The target was a bacterial pyridoxamine 5'-phosphate oxidase family protein.

Target sequence: MLIHEMTEDECRTALNQMDFGRLACVRGDQPYIVPVHFSYDGRHLYGITTLGQKIEWMRSNPLVCLEIDERTTPDQWVSIVVFGRYEELPDTPEHQRVRSHALEVLQSRTMWWEPACVPTERRERRPPIFYRISIEEVTGRRATPDAIAAALLSAEKSPWVGGG

Starting binder sequence: HFNREVPPAGIELFRKLLREAKNPLDYITLKYIAERVGSKALYEVLKEAMKKYSEENDVPGFLKILPQ

All structures and outcomes described here were computed, and none was confirmed by experiment.

In the first round, L13N/I65E caused predicted binding to suffer greatly. The binder's Leu13 had packed against target Ala151 and Leu152, and its Ile65 against Asp9 and Glu10. The variant could not be placed reliably, but it plausibly put a polar group on a hydrophobic patch and a negative charge beside two acids.

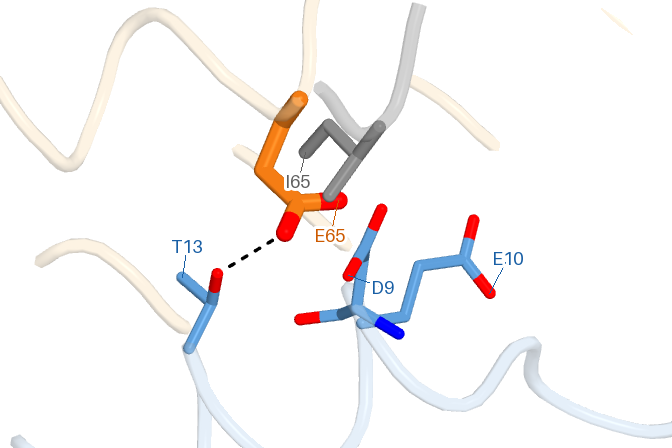
I65E near target Asp9, Glu10 and Thr13, with the old side chain gray, the new one orange and the target's residues blue. Here and below, any dashes link polar atoms that lie close in one sampled model; the description keeps to bonds found in a majority of the models.

The consequence of G10A/K16E/I28V for complex formation was a large predicted loss. In the starting binder, Gly10 had grazed target Leu152 and Ala155, Lys16 had lacked a steady partner, and Ile28 had rested on Thr13. No dependable binding arrangement emerged, so the cause remained unresolved.

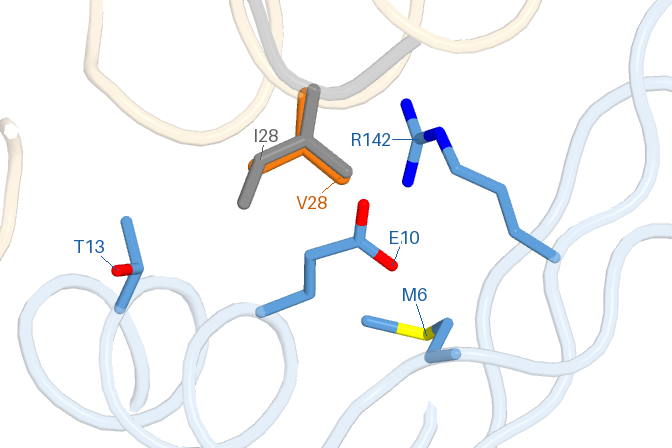
I28V with target Met6, Glu10, Thr13 and Arg142.

A9V/K64Y was expected to weaken binding. At binder position 9, valine kept alanine's contact with target Ala155 but lost Glu156, while Tyr64 only brushed the Asp9 against which lysine had packed. Removing a positive charge beside this acid may have contributed.

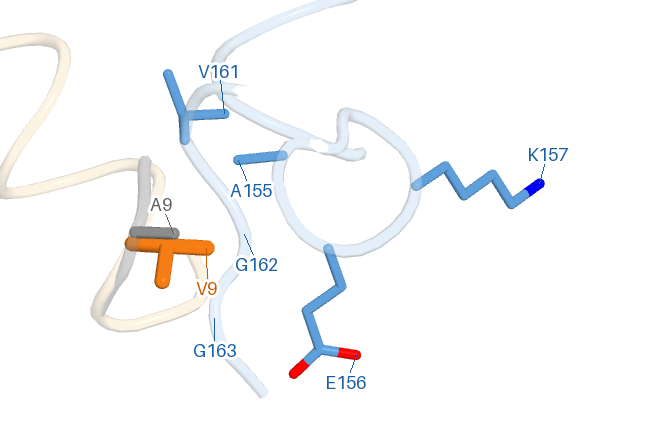
A9V with target Ala155, Glu156, Lys157 and Val161.

K16E/T29D/R36Q left the modelled hold on the target tighter. Binder Thr29 had hydrogen-bonded to target Arg142, whereas Asp29 formed a salt bridge with it and packed on Thr144. Gln36 kept contact with Ala149 but gave up arginine's hydrogen bonds to Thr144 and Pro145 and its salt bridge with Asp146. Position 16 remained without a partner, and the backbone of binder Leu25 gained a hydrogen bond to target Gln17. The new charge pair was a plausible, though not isolated, source of the gain. All three replacements were carried forward in the best design so far.

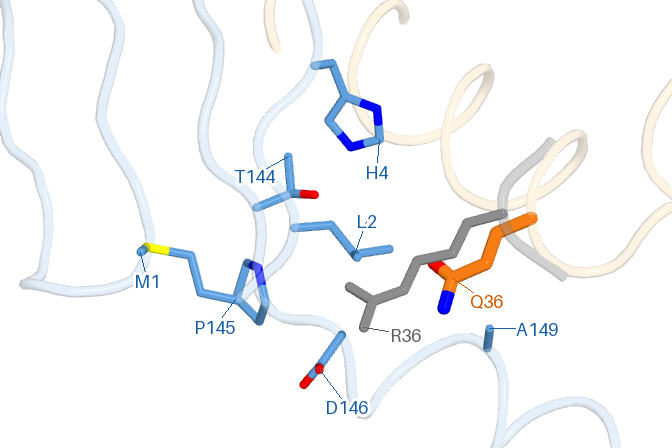
R36Q with target Leu2, Thr144, Pro145, Asp146 and Ala149.

With I28V/F62G, predicted binding suffered. Binder Ile28 had covered target Glu10 and Thr13, but the shorter valine reached only Glu10. Gly62, having no side chain, also lost phenylalanine's contact with Thr13. Uncovering this threonine probably mattered, as may the loss of the bond between binder Leu25 and target Gln17.

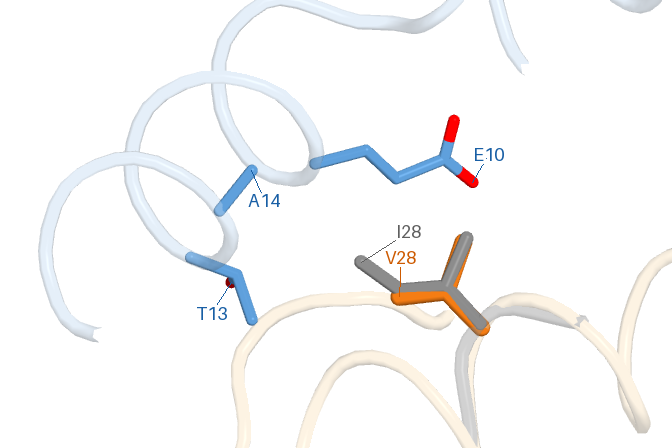
I28V with target Glu10, Thr13 and Ala14.

For R4N/E5A/K31A, the computed consequence was a large loss of binding. Binder Asn4 lost arginine's packing on target Leu153, and Ala31 could not maintain lysine's salt bridge with Glu10. Position 5 merely grazed Leu153 in both designs, making the other two replacements the likelier causes.

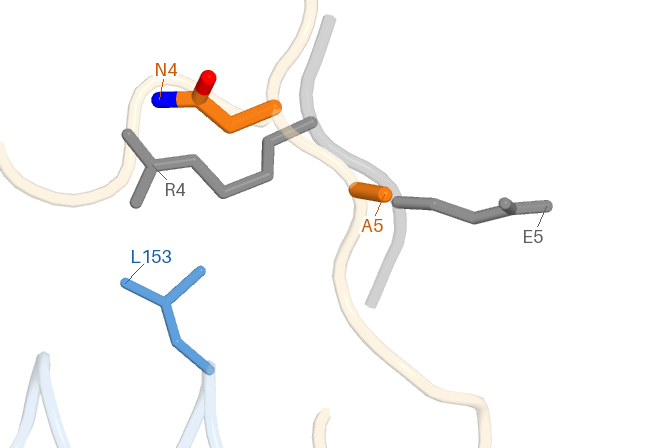
R4N/E5A with target Leu153.

The prediction was that P24E/I28L/D29T weakened binding. Binder Glu24 added hydrogen bonds to target Asn16 and Gln17, where proline had made only glancing contact with Thr13 and Gln17. However, Leu28 lost Thr13, and Thr29 reduced the salt bridge with Arg142 to a hydrogen bond and packing. The added bonds apparently did not compensate.

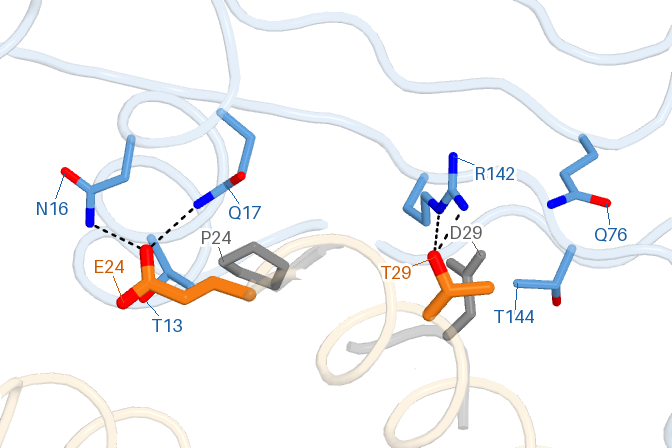
P24E/D29T with target Thr13, Asn16, Gln17, Gln76, Arg142 and Thr144.

Y32F/K64E left the modelled grip looser than in the best design so far. Binder Tyr32 had packed on target His4, Glu10 and Arg142 and hydrogen-bonded to Glu10. Phenylalanine, lacking the hydroxyl, lost that bond and packed on Leu2 and His4. Glu64 still touched target Asp9, probably at the cost of charge repulsion.

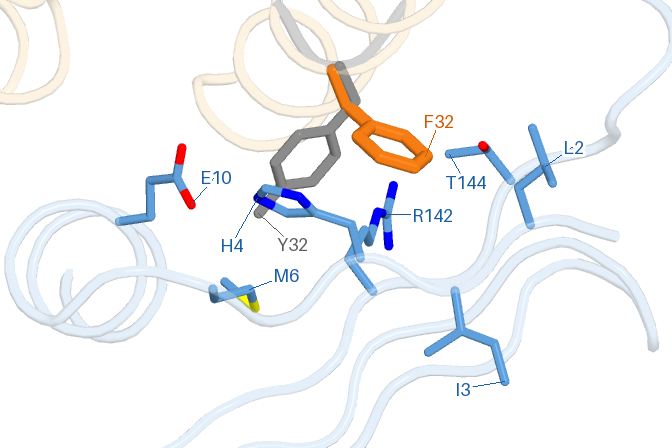
Y32F with target Leu2, His4, Glu10 and Arg142.

Under I28N/Y32H/Q36H, predicted binding deteriorated sharply. Binder Asn28 lost target Thr13, His32 hydrogen-bonded to His4 but left Glu10 and Arg142, and His36 exchanged Ala149 for Leu2. Binder Leu25 also lost Gln17 and Val78, suggesting that the second helix had settled less favorably.

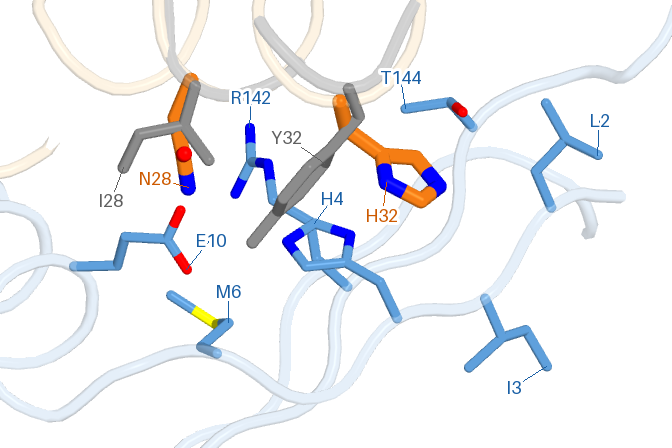
I28N/Y32H with target His4, Met6, Glu10 and Arg142.

Y32W/N57H brought a predicted loss in complex formation. Binder Trp32 preserved the contacts with target His4 and Glu10, including the hydrogen bond, but no longer packed on Arg142. Since position 57 had no steady partner before or after, the poorer fit of the larger ring was the likelier explanation.

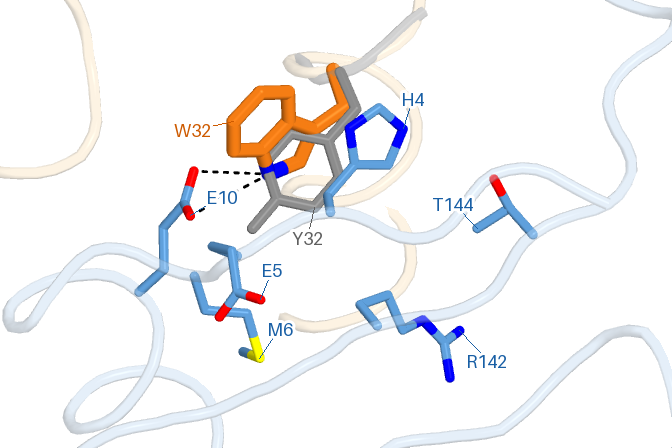
Y32W with target His4, Met6, Glu10 and Arg142.

N23H/I33Y was expected to strengthen binding. Binder Ile33 had packed only on target Ile148, whereas Tyr33 spanned Thr144 as well. His23 touched Gln17 less than asparagine had, while binder Leu13, Pro24 and Val37 gained packing on target Ala151, Thr13 and Leu152, respectively. The broad aromatic ring probably filled the interface better, although it was not tested alone. Both replacements joined the best design so far.

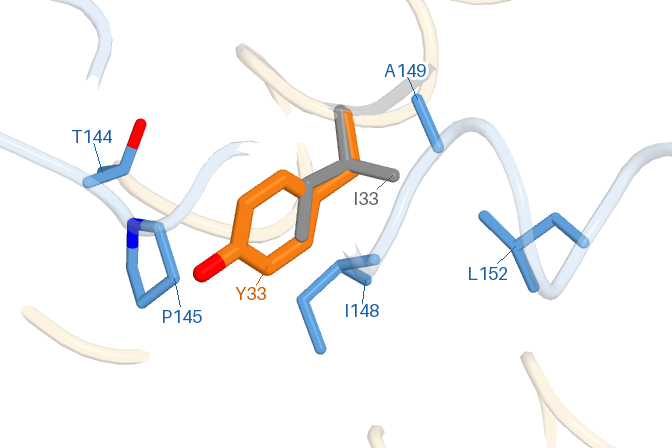
I33Y with target Thr144, Pro145, Ile148, Ala149 and Leu152.

V6L/L13F left the computed hold far looser. Binder Val6 had grazed target Leu152, and Leu13 had packed on Ala151 and Leu152. Both replacements added bulk near the same leucine and may have crowded it, but no trustworthy complex was obtained to show this.

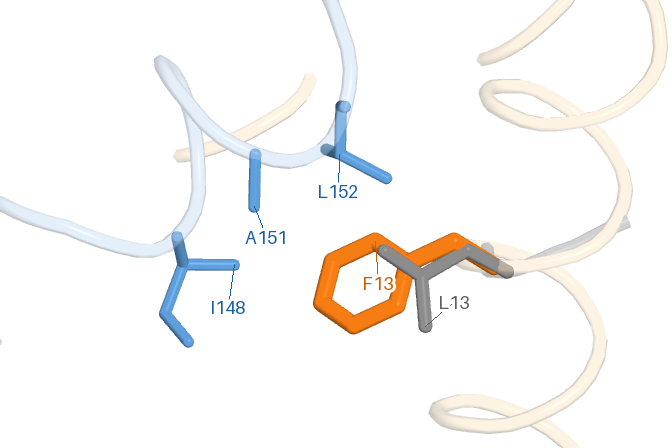
L13F, laid onto the earlier design's pose, with target Ile148, Ala151 and Leu152.

In the case of A9M/F14W/V37L, predicted binding declined. Binder Met9 left target Ala155 and Glu156 for Ser158 and Pro159, and Trp14 only skimmed the Leu152 on which phenylalanine had packed. Leu37 kept Leu152 but lost Ala149 and Leu153. These larger side chains seemed to displace existing packing rather than extend it.

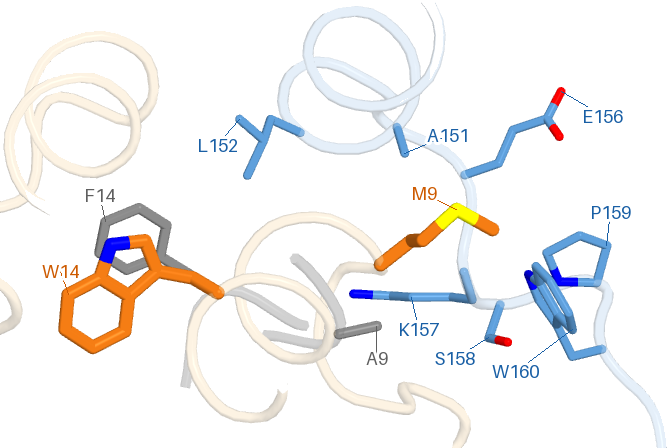
A9M/F14W with target Leu152, Glu156, Ser158 and Pro159.

The modelled consequence of I28Y/Y33W/V59S was a large loss of binding. Binder Ile28 had contacted target Glu10 and Thr13, Tyr33 had covered Thr144 and Ile148, and Val59 had rested on Asn16. Two bulkier side chains on one helix may not have fitted, though the variant's placement was too uncertain to tell.

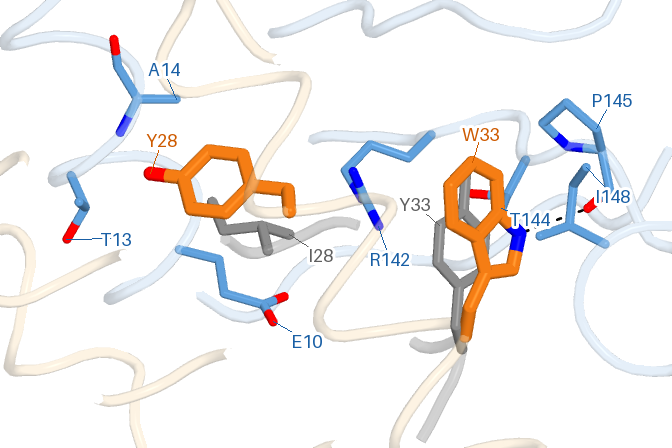
I28Y/Y33W with target Glu10, Thr13, Thr144 and Ile148.

L17I/Y33H/V59A was predicted to weaken binding greatly. Binder His33 retained target Ile148 but lost Thr144, and Ala59 no longer reached Asn16, while position 17 still only brushed Ile148. Binder Val37 and Pro60 also lost target Leu152 and Gly42, so the smaller side chains probably left the interface underfilled.

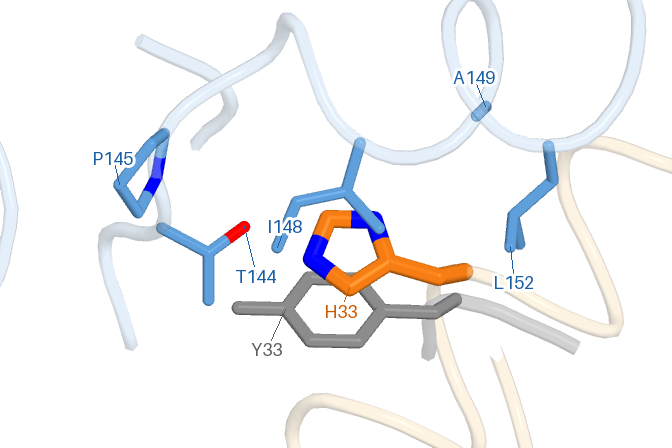
Y33H with target Thr144, Ile148, Ala149 and Leu152.

A9R/Y32H/V37L left the predicted hold looser than in the best design so far. Binder Arg9 lost target Glu156 despite their opposite charges, and Leu37 again lost Ala149. His32 kept a hydrogen bond to Glu10 but, like every replacement of Tyr32, lost Arg142, suggesting that tyrosine's shape mattered alongside its hydroxyl.

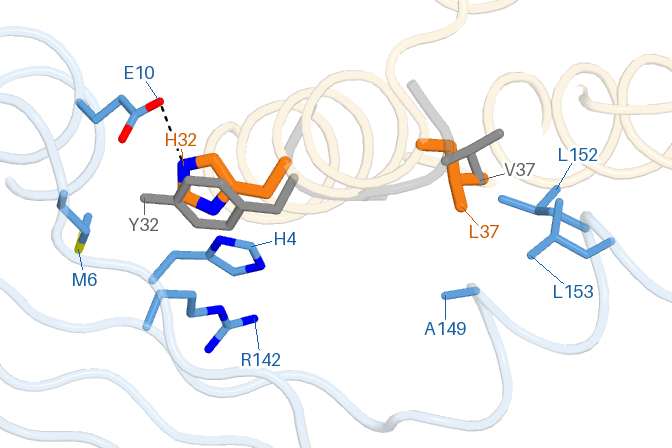
Y32H/V37L with target His4, Glu10, Arg142, Ala149, Leu152 and Leu153.

The best design overall carried K16E/N23H/T29D/I33Y/R36Q. It had a confidently modelled interface and was predicted to bind far better than the starting binder.

Final binder sequence: HFNREVPPAGIELFRELLREAKHPLDYIDLKYYAEQVGSKALYEVLKEAMKKYSEENDVPGFLKILPQ

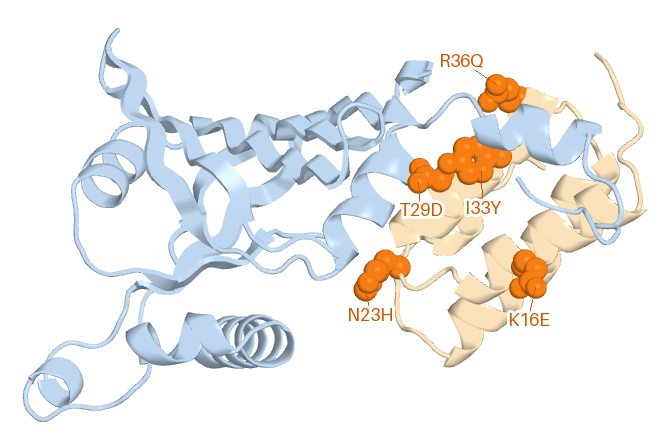
The whole final complex, with the target pale blue, the binder pale orange and the side chains that differ from the start as orange spheres.

Because replacements were always made together, preferences at single positions remained inferences. The predictions favored an interface centered on the binder's second helix, with an acid at position 29 facing target Arg142 and a base at 31 facing Glu10. They favored isoleucine at 28 covering Thr13, tyrosine at 32 spanning His4, Glu10 and Arg142, and another tyrosine at 33 across Thr144 and Ile148. The backbone hydrogen bond from binder Leu25 to target Gln17 vanished in many less favorable variants and appeared worth preserving.

Along the target's stretch from Ala149 to Glu156, the predictions favored the binder's existing nonpolar side chains, Ala9, Leu13, Phe14 and Val37, with Arg4 resting on Leu153. They disfavored designs that added bulk there, placed acids at binder positions 64 or 65 beside target Asp9 and Glu10, or trimmed the binder's loop contacts at Val59 and Phe62.